Swapping residues in an antibody Fv against a phage tail assembly chaperone-like protein

The target, a bacterial phage tail assembly chaperone-like domain-containing protein: MEHGFFHPSRGYWQTNSEPPQHILDGYPEGTVEVPLKPGANYEWDGLKWVQLPPPAPTEDEILSQRDALLKESDWTQLPDTPVDQSTWVTYRQELRDIPQQEGFPESVIWPTKPEQ

The starting Fv (H: marks heavy-chain residues and L: light-chain ones, numbered sequentially along each chain; unprefixed residues are the target's): VH: QVQLTESGPGLVAPSQSLSITCTVSGFSLTKYFIHWVRQPPGKGLEWLVVINPNGRAGYNSALKSRLSISKDNSKSQVFLKMNSLQTDDTAMYYCARGFKFAYWGQGTTLTVSS VL: DIELTQSPATLSVTPGDSVSLSCRASQSVGSMLHWYQQKSHESPRLLIKYASDLDSGIPSRFSGSGSGTDFTLSINSVETEDFGMYFCQQIMDYPYTFGGGTKLEIK

Predicted starting complex, target first:
């Protein structure tokens, strides 16, 4: 089964089985066996795998989330809908204005969805 | 062939210090992590500390204030020290190699008793 | 600390029975979990690494399964040499905690 290795210049690699001694001897000096890497979002710090922070969201990711919320709330704009339409108009306008926020896209303040 | 052997004092008094040695053969301490694990009589296993090939250590934080670990690569020895011993530090102390923990020493018993 | 809860604490069986031992983690450990057998006055013996990978020289009647928080060690047709203690260990994060163990004993 798999074995994990790390070298500061080469990074992390795995093998399907324990390498025979002549292969181990060919690895760069400073290579160490490490636990299998838990996922792509981990970094080896010399002692353990440390989970990296999530990447900052892109503009496209934020706008996709915003567009989904606009679509989800389209029903509130129909005639005779039993909701306070002015509250929903304000909410939807705040969604449209997300790209104008000073923190966009890294630190977005999402408007609170109105109650029905 | 890969071997690990623990050695230590056997019996110590409370408040004294533990010093135990893991002697290894069949591999280099410059390529493998060495862990210390202990087991109180009739109880489960407790992971204590690890030392990497470069001599850096990762600790069980509950015990970190009392533990130190070091090694001598040329002598193939890893040293565990624990201060301020109490009777509940009485246990079998094992060293083990790597992150699969496939190789263990036979253990050395420490009894903390007046 | 990541706690590992093993159940049951004791299994009493007759040789030839098949058994399953449970290990539940307090948070996800992915597949970063090992299983050990320990007989009286011996050091632990690795059985299964990374949840399901049978260690070299371990009989095929042993198998491991699970990921995340729920793990199982299975022994198909228990033999007399299998009686003893069984421990799980997670290696996801410090401290690399062990479970409290399951004792497998003859009925």
């Amino acid at each position: 089964m798999e074995h994990g290795f790390f070298h500061p210049s080469r990074g992390y690699w795995q093998t399907n089985s324990e390498p025979p001694q002549h292969i181990l001897d060919g690895y760069p000096e400073g290579t160490v066996e490490v636990p299998l890497k838990p996922g792509a979002n981990y970094e080896w710090d010399g002692l353990k795998w440390v989970q990296l922070p999530p990447p900052a969201p892109t503009e496209d990711e934020i706008l996709s989330q915003r567009d989904a919320l606009l679509k989800e709330s389209d029903w509130t704009q129909l005639p005779d809908t039993p909701v306070d339409q002015s509250t929903w108009v304000t909410y939807r306008q705040e969604l449209r204005d997300i790209p104008q926020q000073e923190g966009f896209p890294e630190s977005v303040i999402w408007p609170t969805k109105p109650e029905q | 062939q890969v071997q690990l052997t623990e050695s230590g004092p056997g019996l110590v008094a409370p408040s004294q210090s533990l010093s135990i040695t893991c002697t290894v053969s069949g591999f280099s301490l410059t390529k493998y992590f060495i862990h210390w694990v202990r087991q109180p009589p009739g109880k489960g296993l407790e992971w204590l500390v690890v030392i990497n090939p470069n001599g850096r250590a990762g600790y069980n934080s509950a015990l970190k204030s009392r533990l130190s670990i070091s090694k001598d690569n040329s002598k193939s020895q890893v040293f565990l020290k624990m201060n301020s011993l109490q009777t509940d530090d009485t246990a079998m102390y094992y060293c083990a190699r790597g992150f699969k923990f496939a190789y263990w020493g036979q253990g050395t018993t420490l009894t903390v008793s007046s | 600390d990541i706690e590992l809860t093993q159940s049951p604490a004791t299994l009493s069986v007759t040789p030839g029975d098949s058994v399953s031992l449970s290990c539940r983690a307090s948070q996800s450990v992915g597949s970063m979990l090992h299983w050990y057998q320990q007989k009286s006055h011996e050091s632990p013996r690795l059985l299964i690494k990374y949840a399901s990978d049978l260690d070299s020289g371990i009989p095929s009647r042993f198998s491991g399964s699970g990921s995340g928080t729920d793990f199982t060690l299975s022994i198909n047709s228990v033999e007399t040499e299998d009686f003893g203690m069984y421990f799980c260990q997670q290696i996801m994060d410090y401290p690399y905690t062990f479970g409290g163990g399951t004792k497998l004993e003859i009925k």

All structures and binding outcomes here were predicted by computer, and none was measured.

1. The first variant combined H:K31R in CDR-H1 with H:K100L in CDR-H3. H:K31 only grazed target T31, V32 and E33, while H:K100 hydrogen-bonded to and packed against target H3 and formed a salt bridge with E33. The predicted verdict was a gain, and both swaps were carried forward. H:R31 hydrogen-bonded to the backbone of L24, Y27 and T31, and its own backbone paired with that of E33. H:L100 kept only the packing on H3, and L:K49 picked up a contact with M1. Arginine can donate hydrogen bonds to several carbonyls at once, which may have outweighed the lost salt bridge, though the swaps were not tested separately.

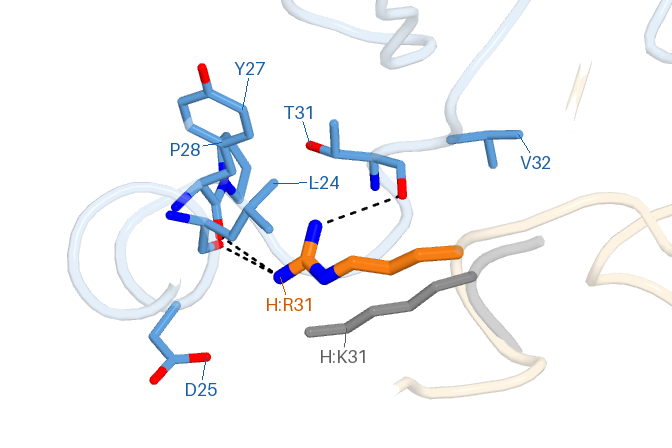
H:K31R beside target L24, Y27, P28 and T31, with the old side chain in gray, the new one in orange and target residues in blue. These views use one predicted model apiece and draw its polar contacts as dashes; the text counts only contacts that most of the models share.

2. H:Y32K replaced a CDR-H1 tyrosine that lay against target E33. For this binder, the swap was predicted to hinder binding badly, and it was dropped. No reliable bound structure emerged, so there were no new contacts to inspect. A lysine beside a glutamate looks attractive on paper, but the ring probably supplied a packing surface or loop support that a flexible chain could not.

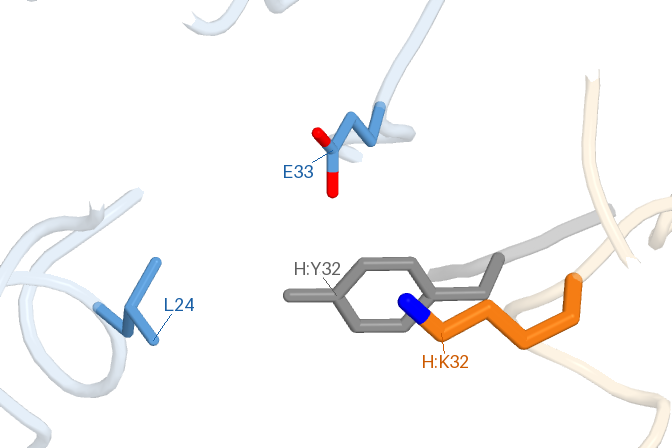
H:Y32K with target L24 and E33.

3. H:L100Y changed the CDR-H3 leucine that packed against target H3. Predicted binding was severely impaired, with no dependable docking arrangement, so leucine stayed. The site had accommodated both lysine and leucine, which suggests that a rigid aromatic ring was too bulky for it.

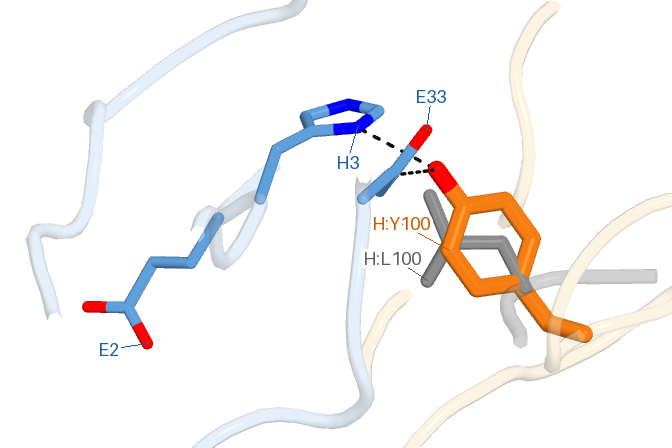
H:L100Y with target E2, H3 and E33.

4. L:S56W altered a CDR-L2 serine that just brushed target M1. What it did, basically, was reduce predicted binding, and it was not kept. The tryptophan made no more than a glancing contact with M1 either. The contacts did not explain the drop, but the extra bulk had bought no extra packing.

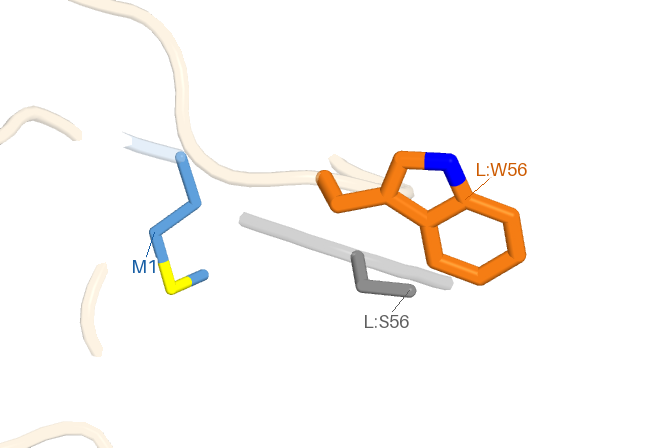
L:S56W with target M1.

5. L:Y50W changed a CDR-L2 tyrosine that both packed against target L36 and hydrogen-bonded to its backbone. The mutant was expected to bind far less avidly than the best design so far and was discarded. It could not be placed on the target with confidence. Tryptophan is still aromatic, but it is wider and carries its hydrogen-bond donor elsewhere, so it probably could not reproduce the tyrosine's fit.

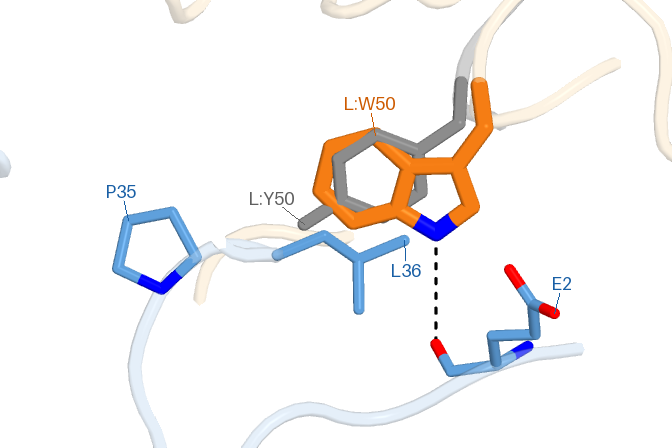
L:Y50W with target E2, P35 and L36.

6. Next came H:R56L in CDR-H2 with L:D53H in CDR-L2. H:R56 hydrogen-bonded to the backbone of target D45 and packed against L47, while L:D53 sat close to the like-charged E2. The predicted outcome was a gain of affinity, making this the best design so far. H:L56 kept the L47 packing without the hydrogen bond, and L:H53 packed against M1 and E2. The framework residue L:K49 traded its M1 contact for packing and a salt bridge with E2. Removing an acid from beside E2 plausibly eased repulsion and let the lysine pair with it, although this variant alone could not apportion the credit.

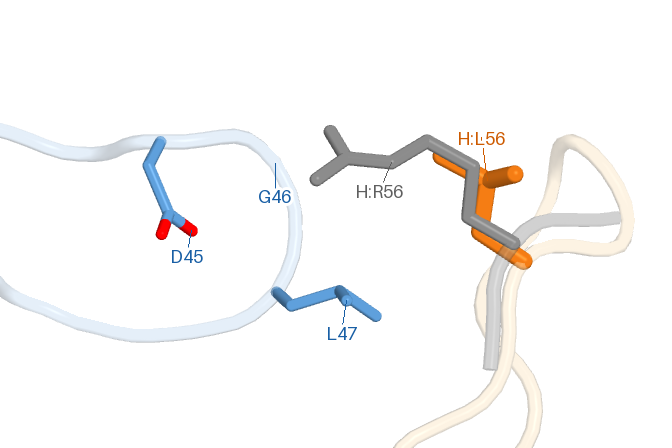
H:R56L with target D45, G46 and L47.

7. L:Y50S put a small residue in place of the tyrosine that held target L36 by packing and a backbone hydrogen bond. The computed verdict was a large loss, and tyrosine stayed. Serine scarcely reached L36, and H:F99 also lost its packing against E33. With both a larger ring and a short hydroxyl side chain faring badly, the site seemed to need tyrosine's particular combination of shape and reach.

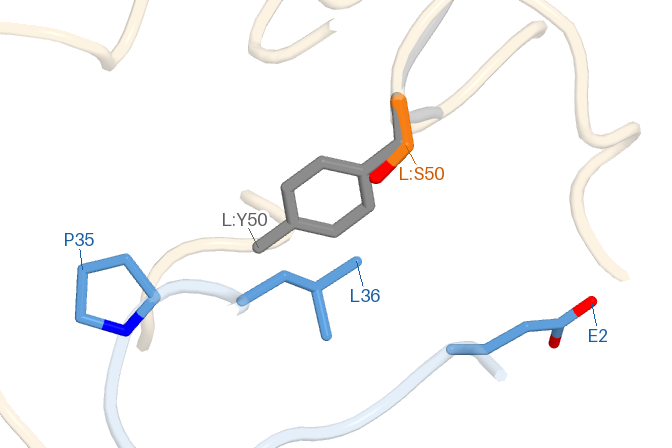
L:Y50S with target E2, P35 and L36.

8. L:M92K and L:Y94S were made together in CDR-L3. L:M92 packed against target Y42, and L:Y94 hydrogen-bonded to the backbone of L47. The pair was predicted to hinder binding severely, gave no trustworthy complex and was dropped. Putting a charge against an aromatic patch could have been costly, as could shortening the tyrosine, and the two effects could not be separated.

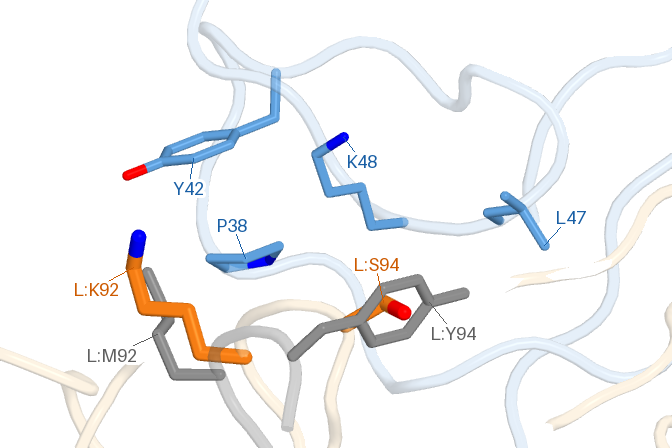
L:M92K and L:Y94S with target P38, Y42, L47 and K48.

9. H:P53Q replaced a CDR-H2 proline that rested on target V32. Modelled binding was improved, and the swap joined the best design so far. Glutamine packed against the same valine and added no new contact, so the contacts did not account for the gain. Releasing proline's backbone constraint may have let the loop settle more comfortably, but that is a guess.

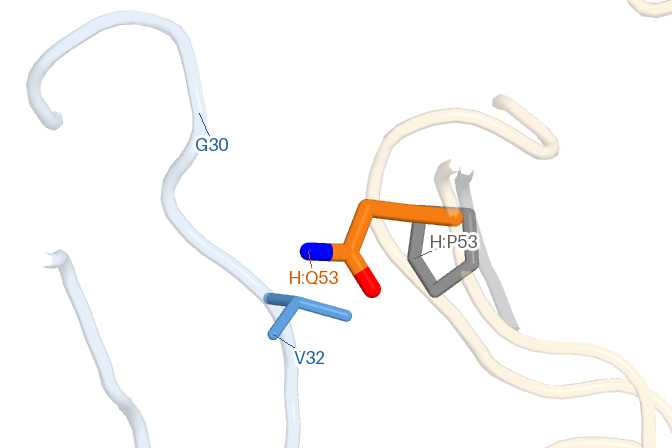
H:P53Q with target G30 and V32.

10. This variant paired H:F99T in CDR-H3 with L:Y94E in CDR-L3. H:F99 packed across target E33, V34 and P35 and made a backbone hydrogen bond to E33, while L:Y94 bonded to the L47 backbone and packed against K48. Together the swaps sharply reduced predicted binding, and neither was kept. H:T99 retained the backbone bond and the V34 and P35 contacts, but exchanged its E33 packing for another hydrogen bond. L:E94 only skimmed L47 and formed no salt bridge with K48. Packing was also lost between H:L100 and H3, L:H53 and E2, and L:M92 and P38. Removing two aromatic rings seemed to loosen the interface well beyond the swapped sites.

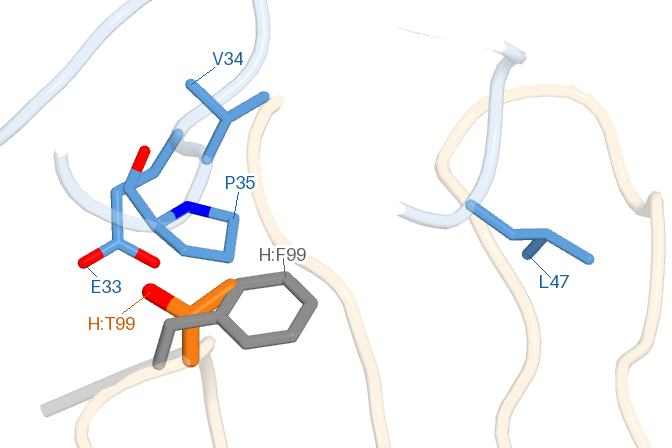
H:F99T with target E33, V34, P35 and L47.

11. H:F99L was combined with L:D93E. The phenylalanine lay across target E33, V34 and P35 with its backbone bond to E33, and L:D93 in CDR-L3 formed a salt bridge with K48. The mutant was expected to bind much less avidly than the best design so far and was set aside. Although both swaps were conservative, no convincing bound structure came out. Losing the flat ring at H:99 was a plausible cause, as in the previous variant, but in neither case was that position changed alone.

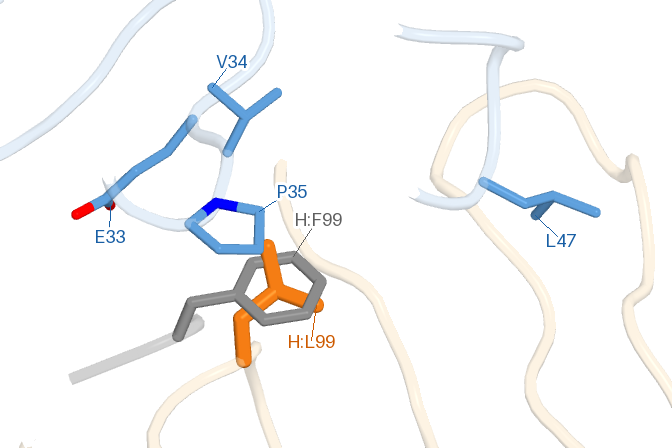
H:F99L with target E33, V34, P35 and L47.

12. H:L56R restored the original CDR-H2 arginine, alongside L:D55E in CDR-L2. H:L56 was by now only lightly touching target L47, and L:D55 had no stable target contact. The prediction was essentially no change in affinity, so the best design so far stood. H:R56 regained its bond to the D45 backbone and its packing on L47, while L:E55 still made no lasting contact. Those recovered contacts apparently counted for little, which hinted that the gain in variant 6 owed more to L:D53H than to H:R56L.

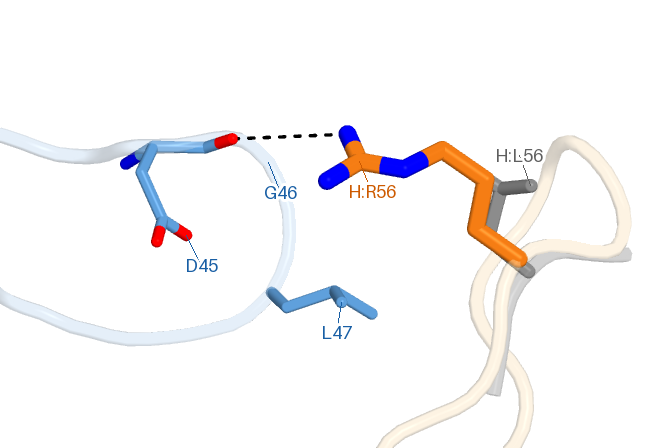
H:L56R with target D45, G46 and L47.

13. H:Y32I in CDR-H1 was tried with H:R97S in CDR-H3. The tyrosine packed against target L24 and E33, and the arginine formed a salt bridge with E18. The predicted verdict was a heavy loss, with no reliable placement on the target, and both original residues stayed. Since lysine alone had also fared badly at H:32, the ring there probably mattered, but the missing salt bridge could have contributed too.

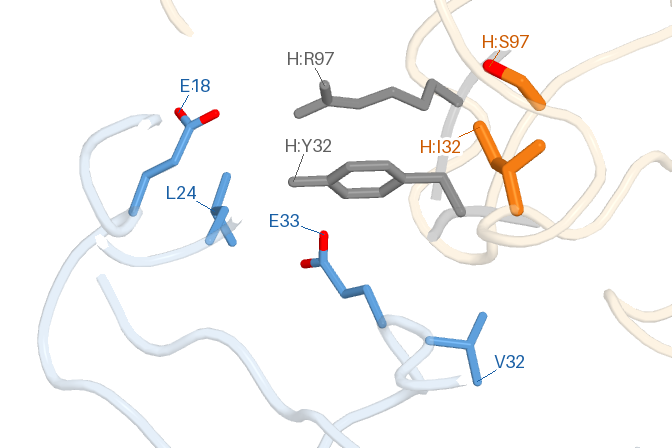
H:Y32I and H:R97S with target E18, L24, V32 and E33.

14. H:F99W and H:L100T changed neighbouring CDR-H3 residues. H:F99 covered target E33, V34 and P35 and made the backbone bond to E33, and H:L100 packed against H3. For this binder, the pair was predicted to help binding, and both swaps were carried forward. H:W99 and H:T100 kept all of those contacts, while L:Y94 lost its bond to the L47 backbone. With no new partners, the reason was uncertain. A broader ring may have covered the E33 to P35 stretch better, with the compact threonine leaving room for it, but neither swap was isolated.

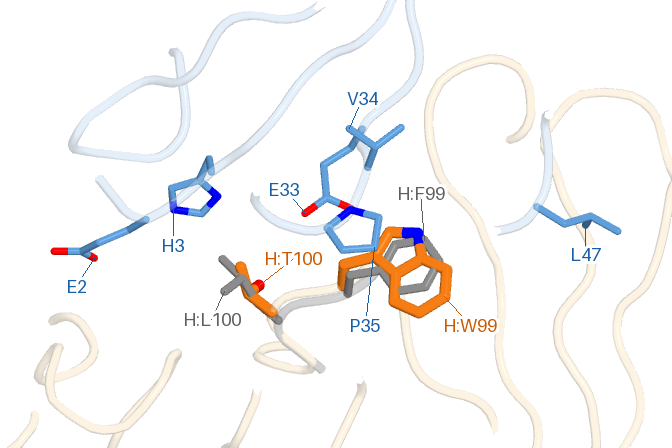
H:F99W and H:L100T with target H3, E33, V34 and P35.

15. L:D93Y and L:Y96I both fell in CDR-L3. L:D93 formed the salt bridge with target K48, and L:Y96 made only marginal contact with L47 and K48. Predicted binding was roughly preserved, and the swaps were not adopted. Neither new residue held a steady contact, but L:Y94 recovered its bond to the L47 backbone. The K48 salt bridge therefore looked dispensable, or at least replaceable. That also made H:F99L the likelier cause of the loss in variant 11.

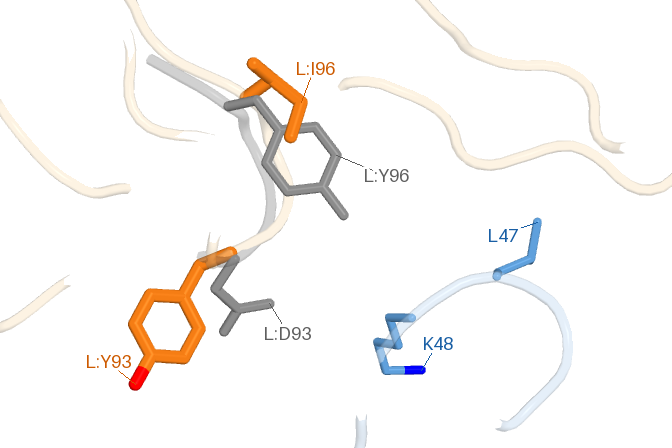
L:D93Y and L:Y96I with target L47 and K48.

16. H:N52L in CDR-H2 was paired with H:R97N in CDR-H3. H:N52 hydrogen-bonded to the backbone of target G46 and packed against L47, and H:R97 paired with E18. The swaps greatly reduced predicted binding and were rejected. H:L52 only grazed G46 and L47, H:N97 had no stable contact, and the Fv shifted on the target. H:R31 lost its bonds to the P28 and T31 backbones and its packing on T31. It gained packing on L24, H:Y32 bonded to E18, and H:W99 gained a bond to the E33 backbone, but these did not compensate. The two original polar contacts probably helped fix the binding orientation, though their separate shares were unknown.

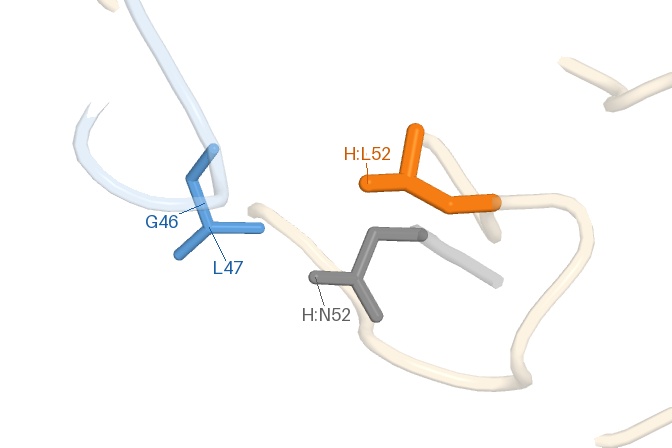
H:N52L with target G46 and L47.

The best design overall was variant 14, which had a confidently modelled interface and was predicted to bind far better than the start. Its net changes were H:K31R, H:P53Q, H:R56L, H:F99W, H:K100T and L:D53H.

Its sequence: VH: QVQLTESGPGLVAPSQSLSITCTVSGFSLTRYFIHWVRQPPGKGLEWLVVINQNGLAGYNSALKSRLSISKDNSKSQVFLKMNSLQTDDTAMYYCARGWTFAYWGQGTTLTVSS VL: DIELTQSPATLSVTPGDSVSLSCRASQSVGSMLHWYQQKSHESPRLLIKYASHLDSGIPSRFSGSGSGTDFTLSINSVETEDFGMYFCQQIMDYPYTFGGGTKLEIK

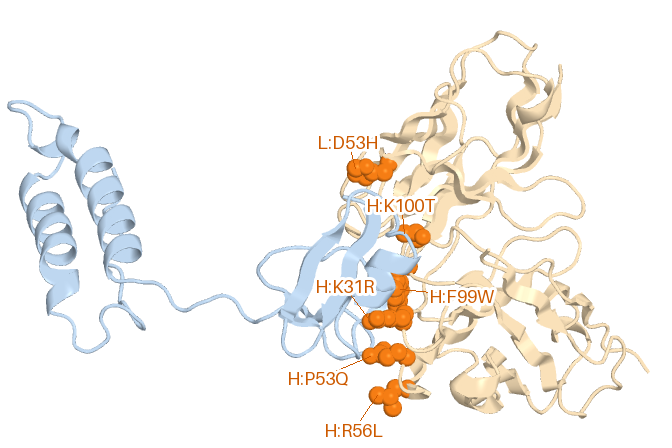
The final complex, with the target in pale blue, the binder in pale orange and the side chains that differ from the start as orange spheres.

The predictions favored a binder that covered the target's V32 to L36 stretch with aromatic rings: tyrosine at H:32 against E33, a large ring at H:99 over E33 to P35, and tyrosine specifically at L:50 on L36. H:F33, never varied, bridged V32, W44 and L47. Around that core, they favored hydrogen bonds to the target's backbone, from arginine at H:31 to the L24 to T31 segment and from asparagine at H:52 to G46, along with arginine at H:97 facing E18. Near E2, the preferred arrangement was histidine at L:53 with lysine at L:49. Glutamine beat proline at H:53, and a modest, non-aromatic side chain suited H:100. L:M92 and L:Y94 looked worth keeping, although they, like H:N52 and H:R97, were only changed in paired swaps. H:56 and L:93 appeared more forgiving.

The predictions argued against shrinking the core aromatics, placing an acid beside E2, and adding bulk at H:100, L:50 or L:56. They also gave little reason to trade good packing for a hoped-for salt bridge.